# A minibinder against peptide O-xylosyltransferase

The target was peptide O-xylosyltransferase from Alphaproteobacteria.

Target sequence: MTMRIAYLVLAHRAPADLVALLAKLKAHGETYLHVDRDAQGFEGHWEELARCATLPARRHSVSWGGFSVVEATLELIETALAKGSADYLMLLSGACLPVADLTGLNDRLADERGEYIDMMPEAEALALDRKSRLAFYRFYSKSLPRLSLGAVNRLSRHFWMRPDFEAEFGEPHFGSMWWCLSRPCLDWAMRFRATRPQYDKRFRHSETPDESYFQTLVSLSPFAHKVRESLTYVDWDKGGSHPRILSRQDLPRIAASGQYFARKFDWDHDRDLVRSLLDAH

Starting minibinder: MRFYDPSDDDDFLFFLIFFFLFFYLYGDDDDIEAAKDLYRYYSRYDNPYGRLARLFYDLLRRRR

Predicted starting complex, target first:
């Protein structure tokens, strides 16, 4: 049985380079693109992007580390579920590149039938105090003055502790946002959100919700026992604060990981590397 | 829902007022809904802070 894949791409820059990635992905599956509503430099590129990907009806203005990243992701999920027929949906950024044969990905999905999402070990989540992200209100609105926003967030943390997350929703989970999830799992997640709107409300004012929103949904779902390691390689600098820009010296470790995508690549730092990866895979 | 114990009255009063003004002037719809939950909760108390919270809740509810 052939597993069909939809690639969901979140992007905010570099439209010409993005076209090259999308053309590669389109050769291997359905391809969907969300471009940040605030992105610059896309004038003159929309027709070409639309030949390489389906664009959702709405574009969200994305605040880094805020719920709008989840909203953009949900827009891509809903578009792909409504318009396409893929068995798996893979979430990527414009800075992701294939690092293995993508036809091999279809075979692996057919064989394992897993839910490929990073789940930080409980001991690591405790050491990094990840649950505090859900214990306090965090505001990210672009309509708020930046200095006043900082004061609001500090005062909220001091005076406004939220109800216990676990009592309402169960154990939260954390990890990298670059997942590959089955259609049945995502169908379940969309129904869960529709019947439990307080789930989205809780994450809307949580810190970095993109790193826990889907992990927690999958853990609540009937698919929790199918969780497998993510298919996207990410290397975090100094305790996971920032993903590193990957270089040629990283290739042996990437290859050893058995993963199918890697991030973060900067096409301006090593254009030959990026082109060789797109040509080879 | 767990909320701040108001044993530190001066700082709590500052929080209630500053938070209200900030969201009344600048908040988007989702932020306003969060702020309304806060003031609805504190409006339950039979004290001056509860009455202030009720006032702020009513003002946020009517904000266009």
């Amino acid at each position: 049985m052939t597993m069909r894949i939809a690639y969901l791409v979140l992007a905010h820059r570099a439209p010409a380079d993005l076209v090259a990635l999308l053309a590669k992905l389109k050769a291997h599956g359905e391809t969907y693109l969300h471009v940040d509503r605030d992105a610059q430099g896309f004038e003159g590129h929309w027709e070409e992007l639309a030949r390489c990907a389906t664009l959702p009806a709405r574009r969200h203005s994305v605040s880094w580390g805020g719920f709008s990243v989840v909203e953009a992701t949900l827009e891509l999920i809903e578009t792909a579920l409504a318009k396409g027929s893929a068995d798996y949906l893979m979430l990527l950024s414009g800075a992701c590149l294939p690092v293995a044969d993508l036809t091999g990905l279809n075979d692996r999905l057919a064989d394992e039938r897993g839910e490929y999402i990073d789940m930080m070990p409980e001991a690591e989540a405790l050491a990094l105090d990840r649950k505090s992200r859900l214990a306090f209100y965090r505001f990210y609105s672009k309509s708020l003055p930046r200095l006043s926003l900082g004061a609001v967030n500090r005062l909220s943390r001091h005076f406004w502790m939220r109800p216990d997350f676990e009592a309402e929703f169960g154990e939260p989970h954390f990890g990298s946002m670059w997942w590959c999830l089955s259609r049945p799992c995502l169908d379940w997640a969309m129904r869960f959100r529709a019947t439990r709107p307080q789930y989205d409300k809780r994450f809307r004012h949580s810190e970095t919700p993109d790193e826990s929103y889907f992990q927690t949904l999958v853990s609540l779902s009937p698919f929790a026992h199918k969780v497998r390691e993510s298919l996207t390689y990410v290397d975090w600098d100094k305790g996971g604060s920032h993903p590193r820009i990957l270089s040629r010296q990283d290739l042996p470790r990437i290859a050893a990981s058995g993963q199918y995508f890697a991030r973060k690549f900067d096409w301006d730092h090593d254009r030959d590397l990026v082109r060789s990866l797109l040509d080879a895979h | 829902m767990r909320f701040y114990d108001p044993s530190d009255d001066d700082d709590f009063l500052f929080f209630l007022i500053f938070f209200f003004l900030f969201f009344y002037l600048y908040g988007d719809d989702d932020d306003i809904e969060a702020a309304k939950d806060l003031y609805r909760y504190y409006s339950r108390y039979d004290n001056p802070y509860g009455r202030l919270a009720r006032l702020f809740y009513d003002l946020l509810r009517r904000r266009r």

All structures and binding effects here are model predictions, and experiments might show something different.

## The binder's N-terminus and helix faces

The first mutant, M1S, shortened the binder's N-terminal residue, which had rested on target P163. Predicted affinity hardly moved, and the starting design remained the incumbent. The serine made no lasting contact, so the methionine's packing probably contributed little.

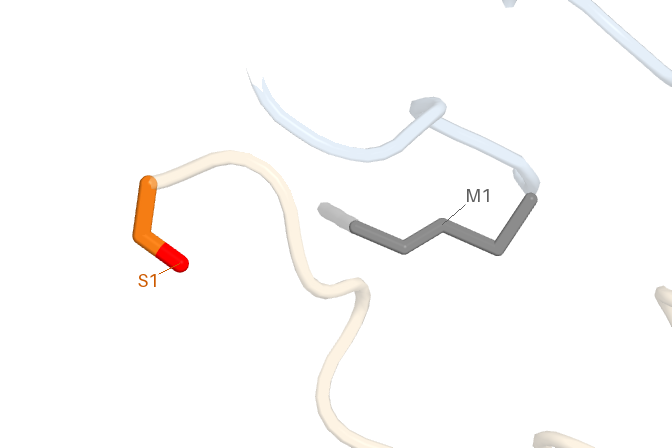
M1S with the old binder laid onto the new pose, in the close-up colours of gray for old side chains, orange for new and blue for target residues, none of which is near enough to appear here. Only one of the repeated predictions is pictured each time, with dashes for its possible hydrogen bonds; the text counts only contacts that most of the models share.

Y26K/D37Y replaced a helix 1 tyrosine lying on target P145 and a helix 2 aspartate salt-bridged to target K201. The pair was predicted to diminish binding severely. No reliable pose emerged. Giving up ring-on-proline packing or a charge pair could each have been costly, but their effects could not be separated.

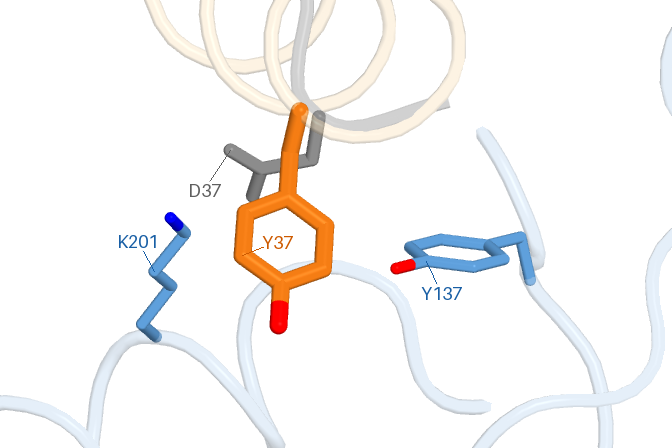
D37Y laid onto the earlier design's pose, beside target Y137 and K201.

F15H altered a helix 1 ring that packed against target L155 and F159. This mutant was expected to be a weaker binder, and its placement was uncertain. Histidine is smaller and more polar than phenylalanine, and presumably suited this greasy patch less well.

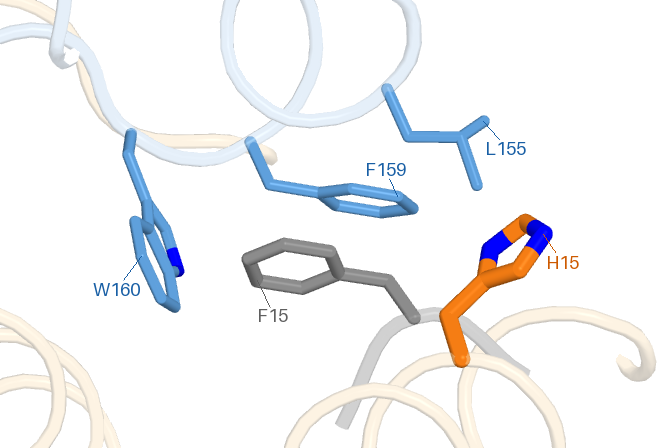
F15H with target L155, F159 and W160.

F14W/A34I enlarged binder F14, which only grazed target L155, and binder A34, which sat against target Y137, F139 and H205. The mutant scored below the incumbent and could not be placed with confidence. A branched isoleucine may have crowded the space among those rings, although the tryptophan could also have been responsible.

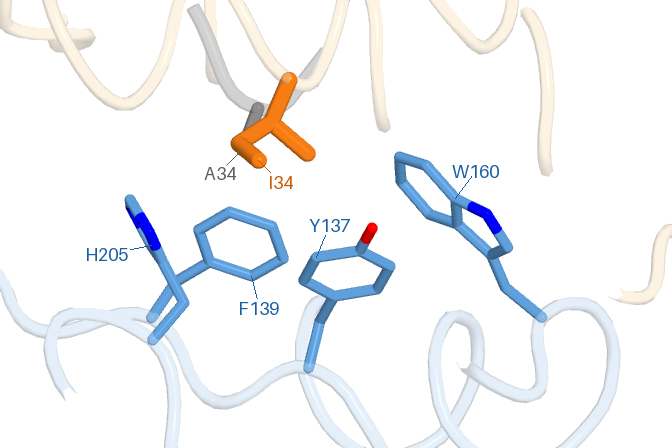
A34I among target Y137, F139, W160 and H205.

## Around target W160 and V152

F3R/L38F changed two binder residues that both touched target W160, from the N-terminal loop and helix 2 respectively. Predicted affinity rose, and this mutant became the incumbent. F38 kept the W160 contact, while R3 merely brushed target W160, M161 and P163. Binder F22 also gained packing on target L149, and binder D31 a hydrogen bond to target S141. A broader ring may have covered the tryptophan better, but neither substitution was tested alone.

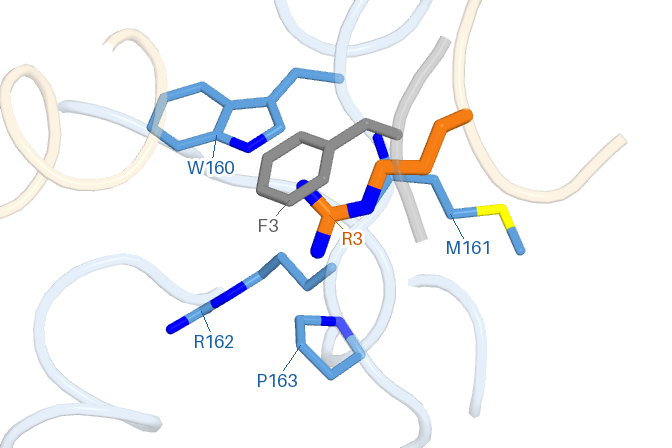
F3R near target W160, M161, R162 and P163.

In F15L/D37L, leucines replaced the binder ring lying on target L155, S156 and F159 and the aspartate paired with target K201. The mutant scored far below the incumbent, with no trustworthy pose. Leucine is hydrophobic but lacks a flat aromatic face and cannot form a salt bridge, so either site may have suffered.

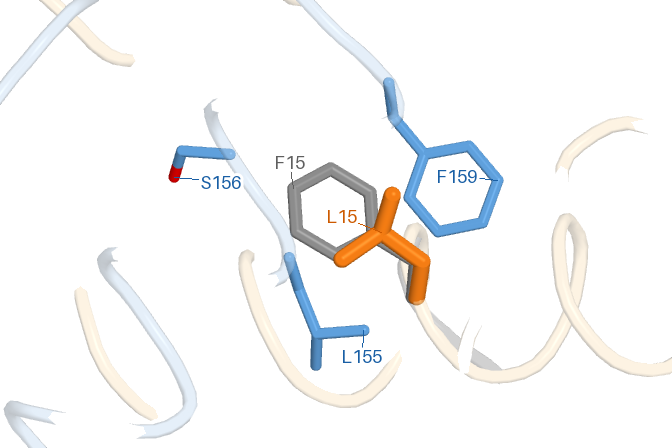
F15L laid onto the earlier design's pose, with target L155, S156 and F159.

Next came F22V/D31E. Binder F22 had spread over target L144, P145, S148, L149 and V152, while binder D31 packed on target F139 and hydrogen-bonded to S141 and H205. Together the substitutions were expected to help, and both were carried forward. V22 retained L144, S148 and V152. E31 kept F139 and S141 but exchanged H205 for S143, and binder F18 gained target S148. The longer acid may have reached the serine loop more comfortably, or the smaller valine may have let helix 1 settle.

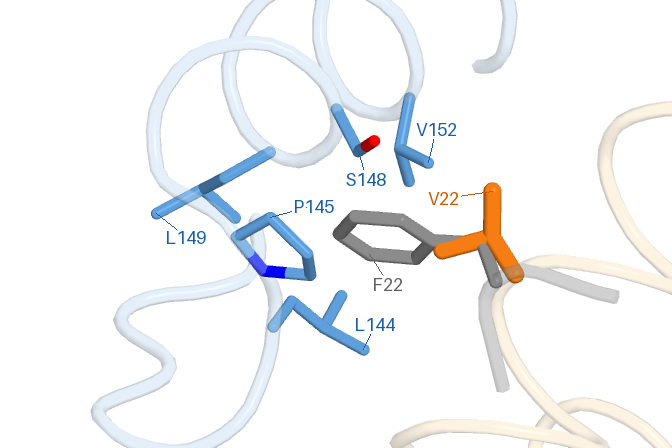
F22V with target L144, P145, S148, L149 and V152.

F19V trimmed a helix 1 residue that had touched target V152, S156 and W160. On its own it was predicted to boost binding, and it joined the incumbent. The valine touched only W160, and binder A34 lost its contact with that residue. These losses did not explain the gain, though relief of crowding among the binder's rings was one possibility.

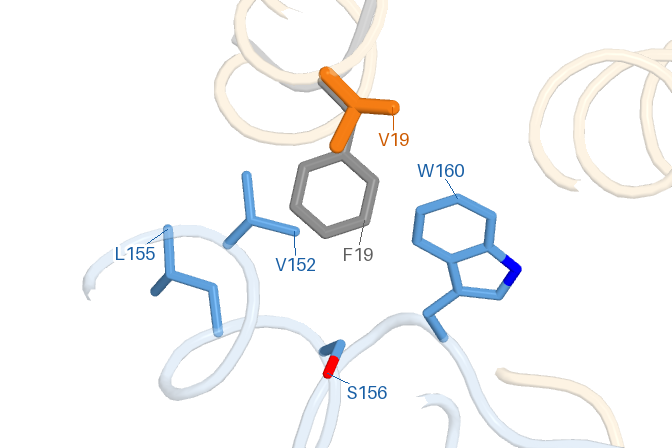
F19V with target V152, L155, S156 and W160.

## Helix 1 and the flanking loops

D11E/F18H lengthened a binder aspartate resting on target F159 and replaced a ring covering target S148, A151, V152 and L155. Predicted affinity fell. E11 added L155, and binder Y42 gained a hydrogen bond to the target's F159 backbone, but H18 held only S148. Lost hydrophobic cover on the target helix was the likelier cause, though the pairing left this unproven.

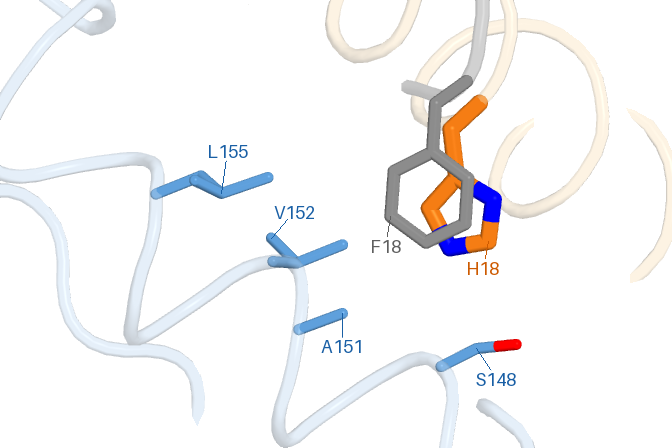
F18H beside target S148, A151, V152 and L155.

Y4F/E31D removed the hydroxyl from a binder tyrosine on target F159 and shortened the glutamate that touched target F139, S141 and S143. The combination was expected to hurt. F4 scarcely reached F159, and D31 kept its serine hydrogen bonds but no longer packed on F139. Binder D30 also lost its backbone hydrogen bond to target H205. Reduced packing at either substituted site could have accounted for the decline.

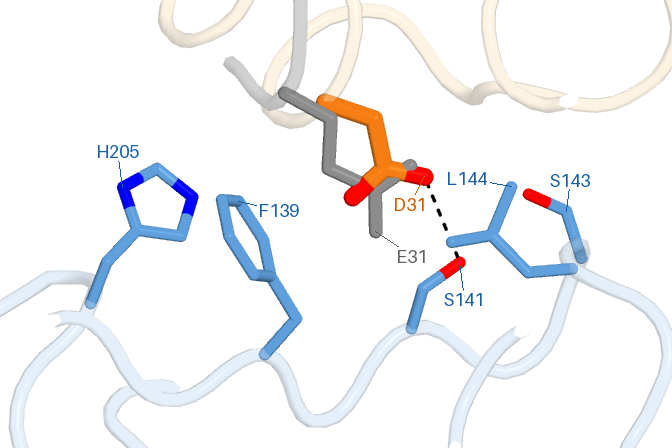
E31D with target F139, S141, S143, L144 and H205.

R2P/R3Q replaced neighbouring binder arginines, the first skimming target M161 and the second lying on target P163. The mutant scored about level with the incumbent, which was retained. P2 had no persistent partner, and Q3 only grazed target M161, R162 and P163. As with M1S, the tip of the binder appeared to matter little.

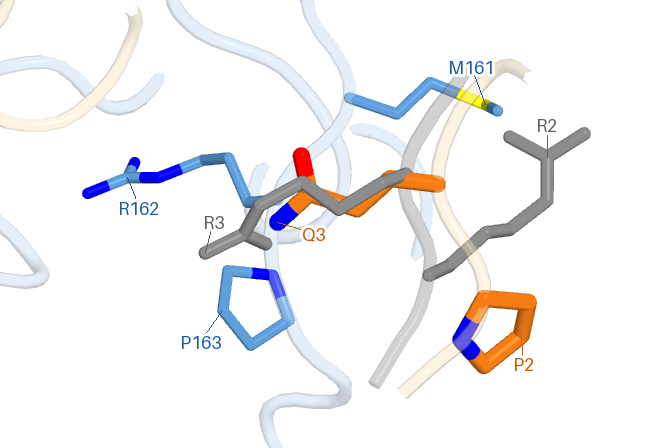
R2P and R3Q near target M161, R162 and P163.

F15W/D28T enlarged the binder ring seated on target L155, S156, F159 and W160, and changed a loop aspartate in faint contact with target S143. The result was expected to be a much weaker binder. W15 kept only L155 and F159, while T28 remained marginal. Despite new contacts with F159 from binder F38 and Y42, binder F18 lost target V152 and the salt bridge from binder D37 to target K201 broke. Alongside the histidine and leucine mutants, this suggested a site fitted to phenylalanine's shape as well as its hydrophobicity, although D28T may have contributed.

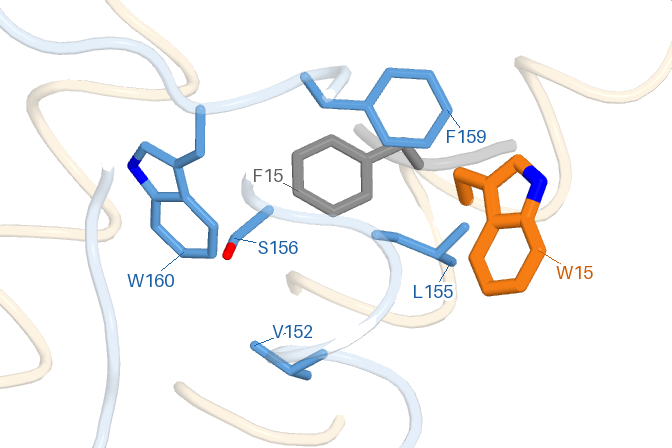
F15W with target V152, L155, S156, F159 and W160.

## The target's F139–P145 loop and F159–W160 pair

F12T/F23M removed two helix 1 rings, F12 from target F159 and F23 from among target F139, L144, V152 and W160. Predicted affinity fell sharply. T12 hardly met F159, M23 retained only F139, and the pose shifted, costing binder Y4, F15 and F18 some of their packing. F23 had linked separate hydrophobic parts of the target, and a flexible methionine plausibly failed to do so, but the threonine's share was unknown.

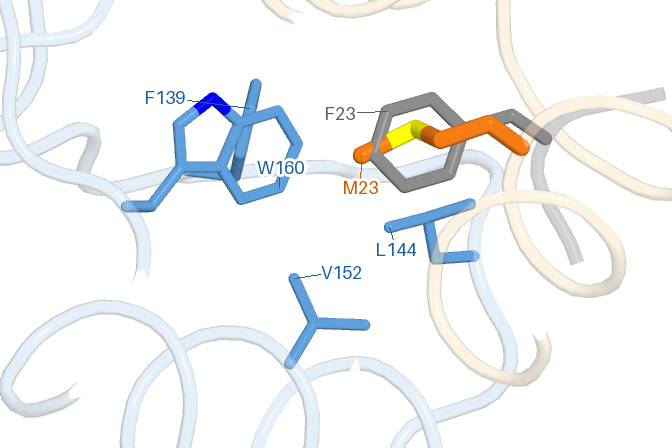
F23M with target F139, L144, V152 and W160.

E31D/F38Q again shortened the binder glutamate at target F139, S141 and S143, this time also replacing the ring on target W160. The substitutions were predicted to diminish binding. D31 hydrogen-bonded to S141 and H205, without F139 packing, and binder D30 again lost its backbone bond to H205. Q38 hydrogen-bonded to W160 and packed on it and on target M161, yet these contacts evidently did not compensate. Both mutants carrying E31D lost F139 packing at that position, which favoured glutamate without isolating its effect.

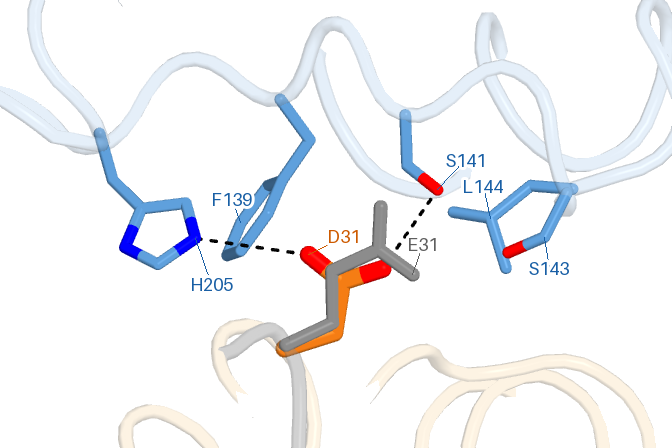
E31D alongside target F139, S141, S143, L144 and H205.

F12A/Y26Q changed the binder ring on target F159 and the tyrosine that lay over target L144 and P145 while its backbone hydrogen-bonded to target S143. The mutant scored below the incumbent. A12 still touched F159, and Q26 preserved the backbone bond and P145 contact but lost L144. Both replacements offered less nonpolar surface, which probably weakened the packing.

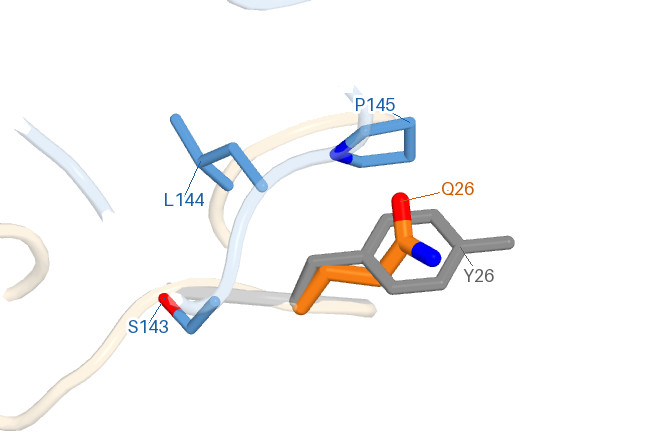
Y26Q with target S143, L144 and P145.

## What the target wants from a binder

The best design overall carried F3R/F19V/F22V/D31E/L38F. It scored far above the starting design, and its interface was predicted with confidence.

Final minibinder: MRRYDPSDDDDFLFFLIFVFLVFYLYGDDDEIEAAKDFYRYYSRYDNPYGRLARLFYDLLRRRR

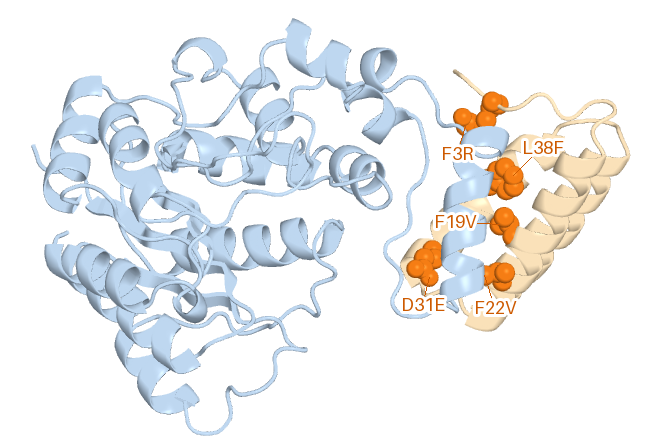
The final complex, with the target in pale blue, the binder in pale orange and side chains that differ from the start as orange spheres.

The predictions favoured an aromatic face with selected small residues among the rings. The clearest preferences on the binder were phenylalanine at 15, against target L155, S156, F159 and W160, and valine over phenylalanine at neighbouring 19. Paired substitutions gave more tentative support to binder F18 and V22 on the target's S148–L155 helix, F23 between F139 and W160, Y26 over L144 and P145, F12 on F159, and F38 on W160.

Along the polar edge, the favoured design placed binder E31 at target S141 and S143, D30 at R204 and D37 at K201, with a small A34 against F139. D30 was never varied, whereas binder positions 1 to 3 tolerated the changes tried. The predictions argued against polar replacements for the central rings, any tested alternative to F15 and, less firmly, bulk at 34 or loss of the acid at 37.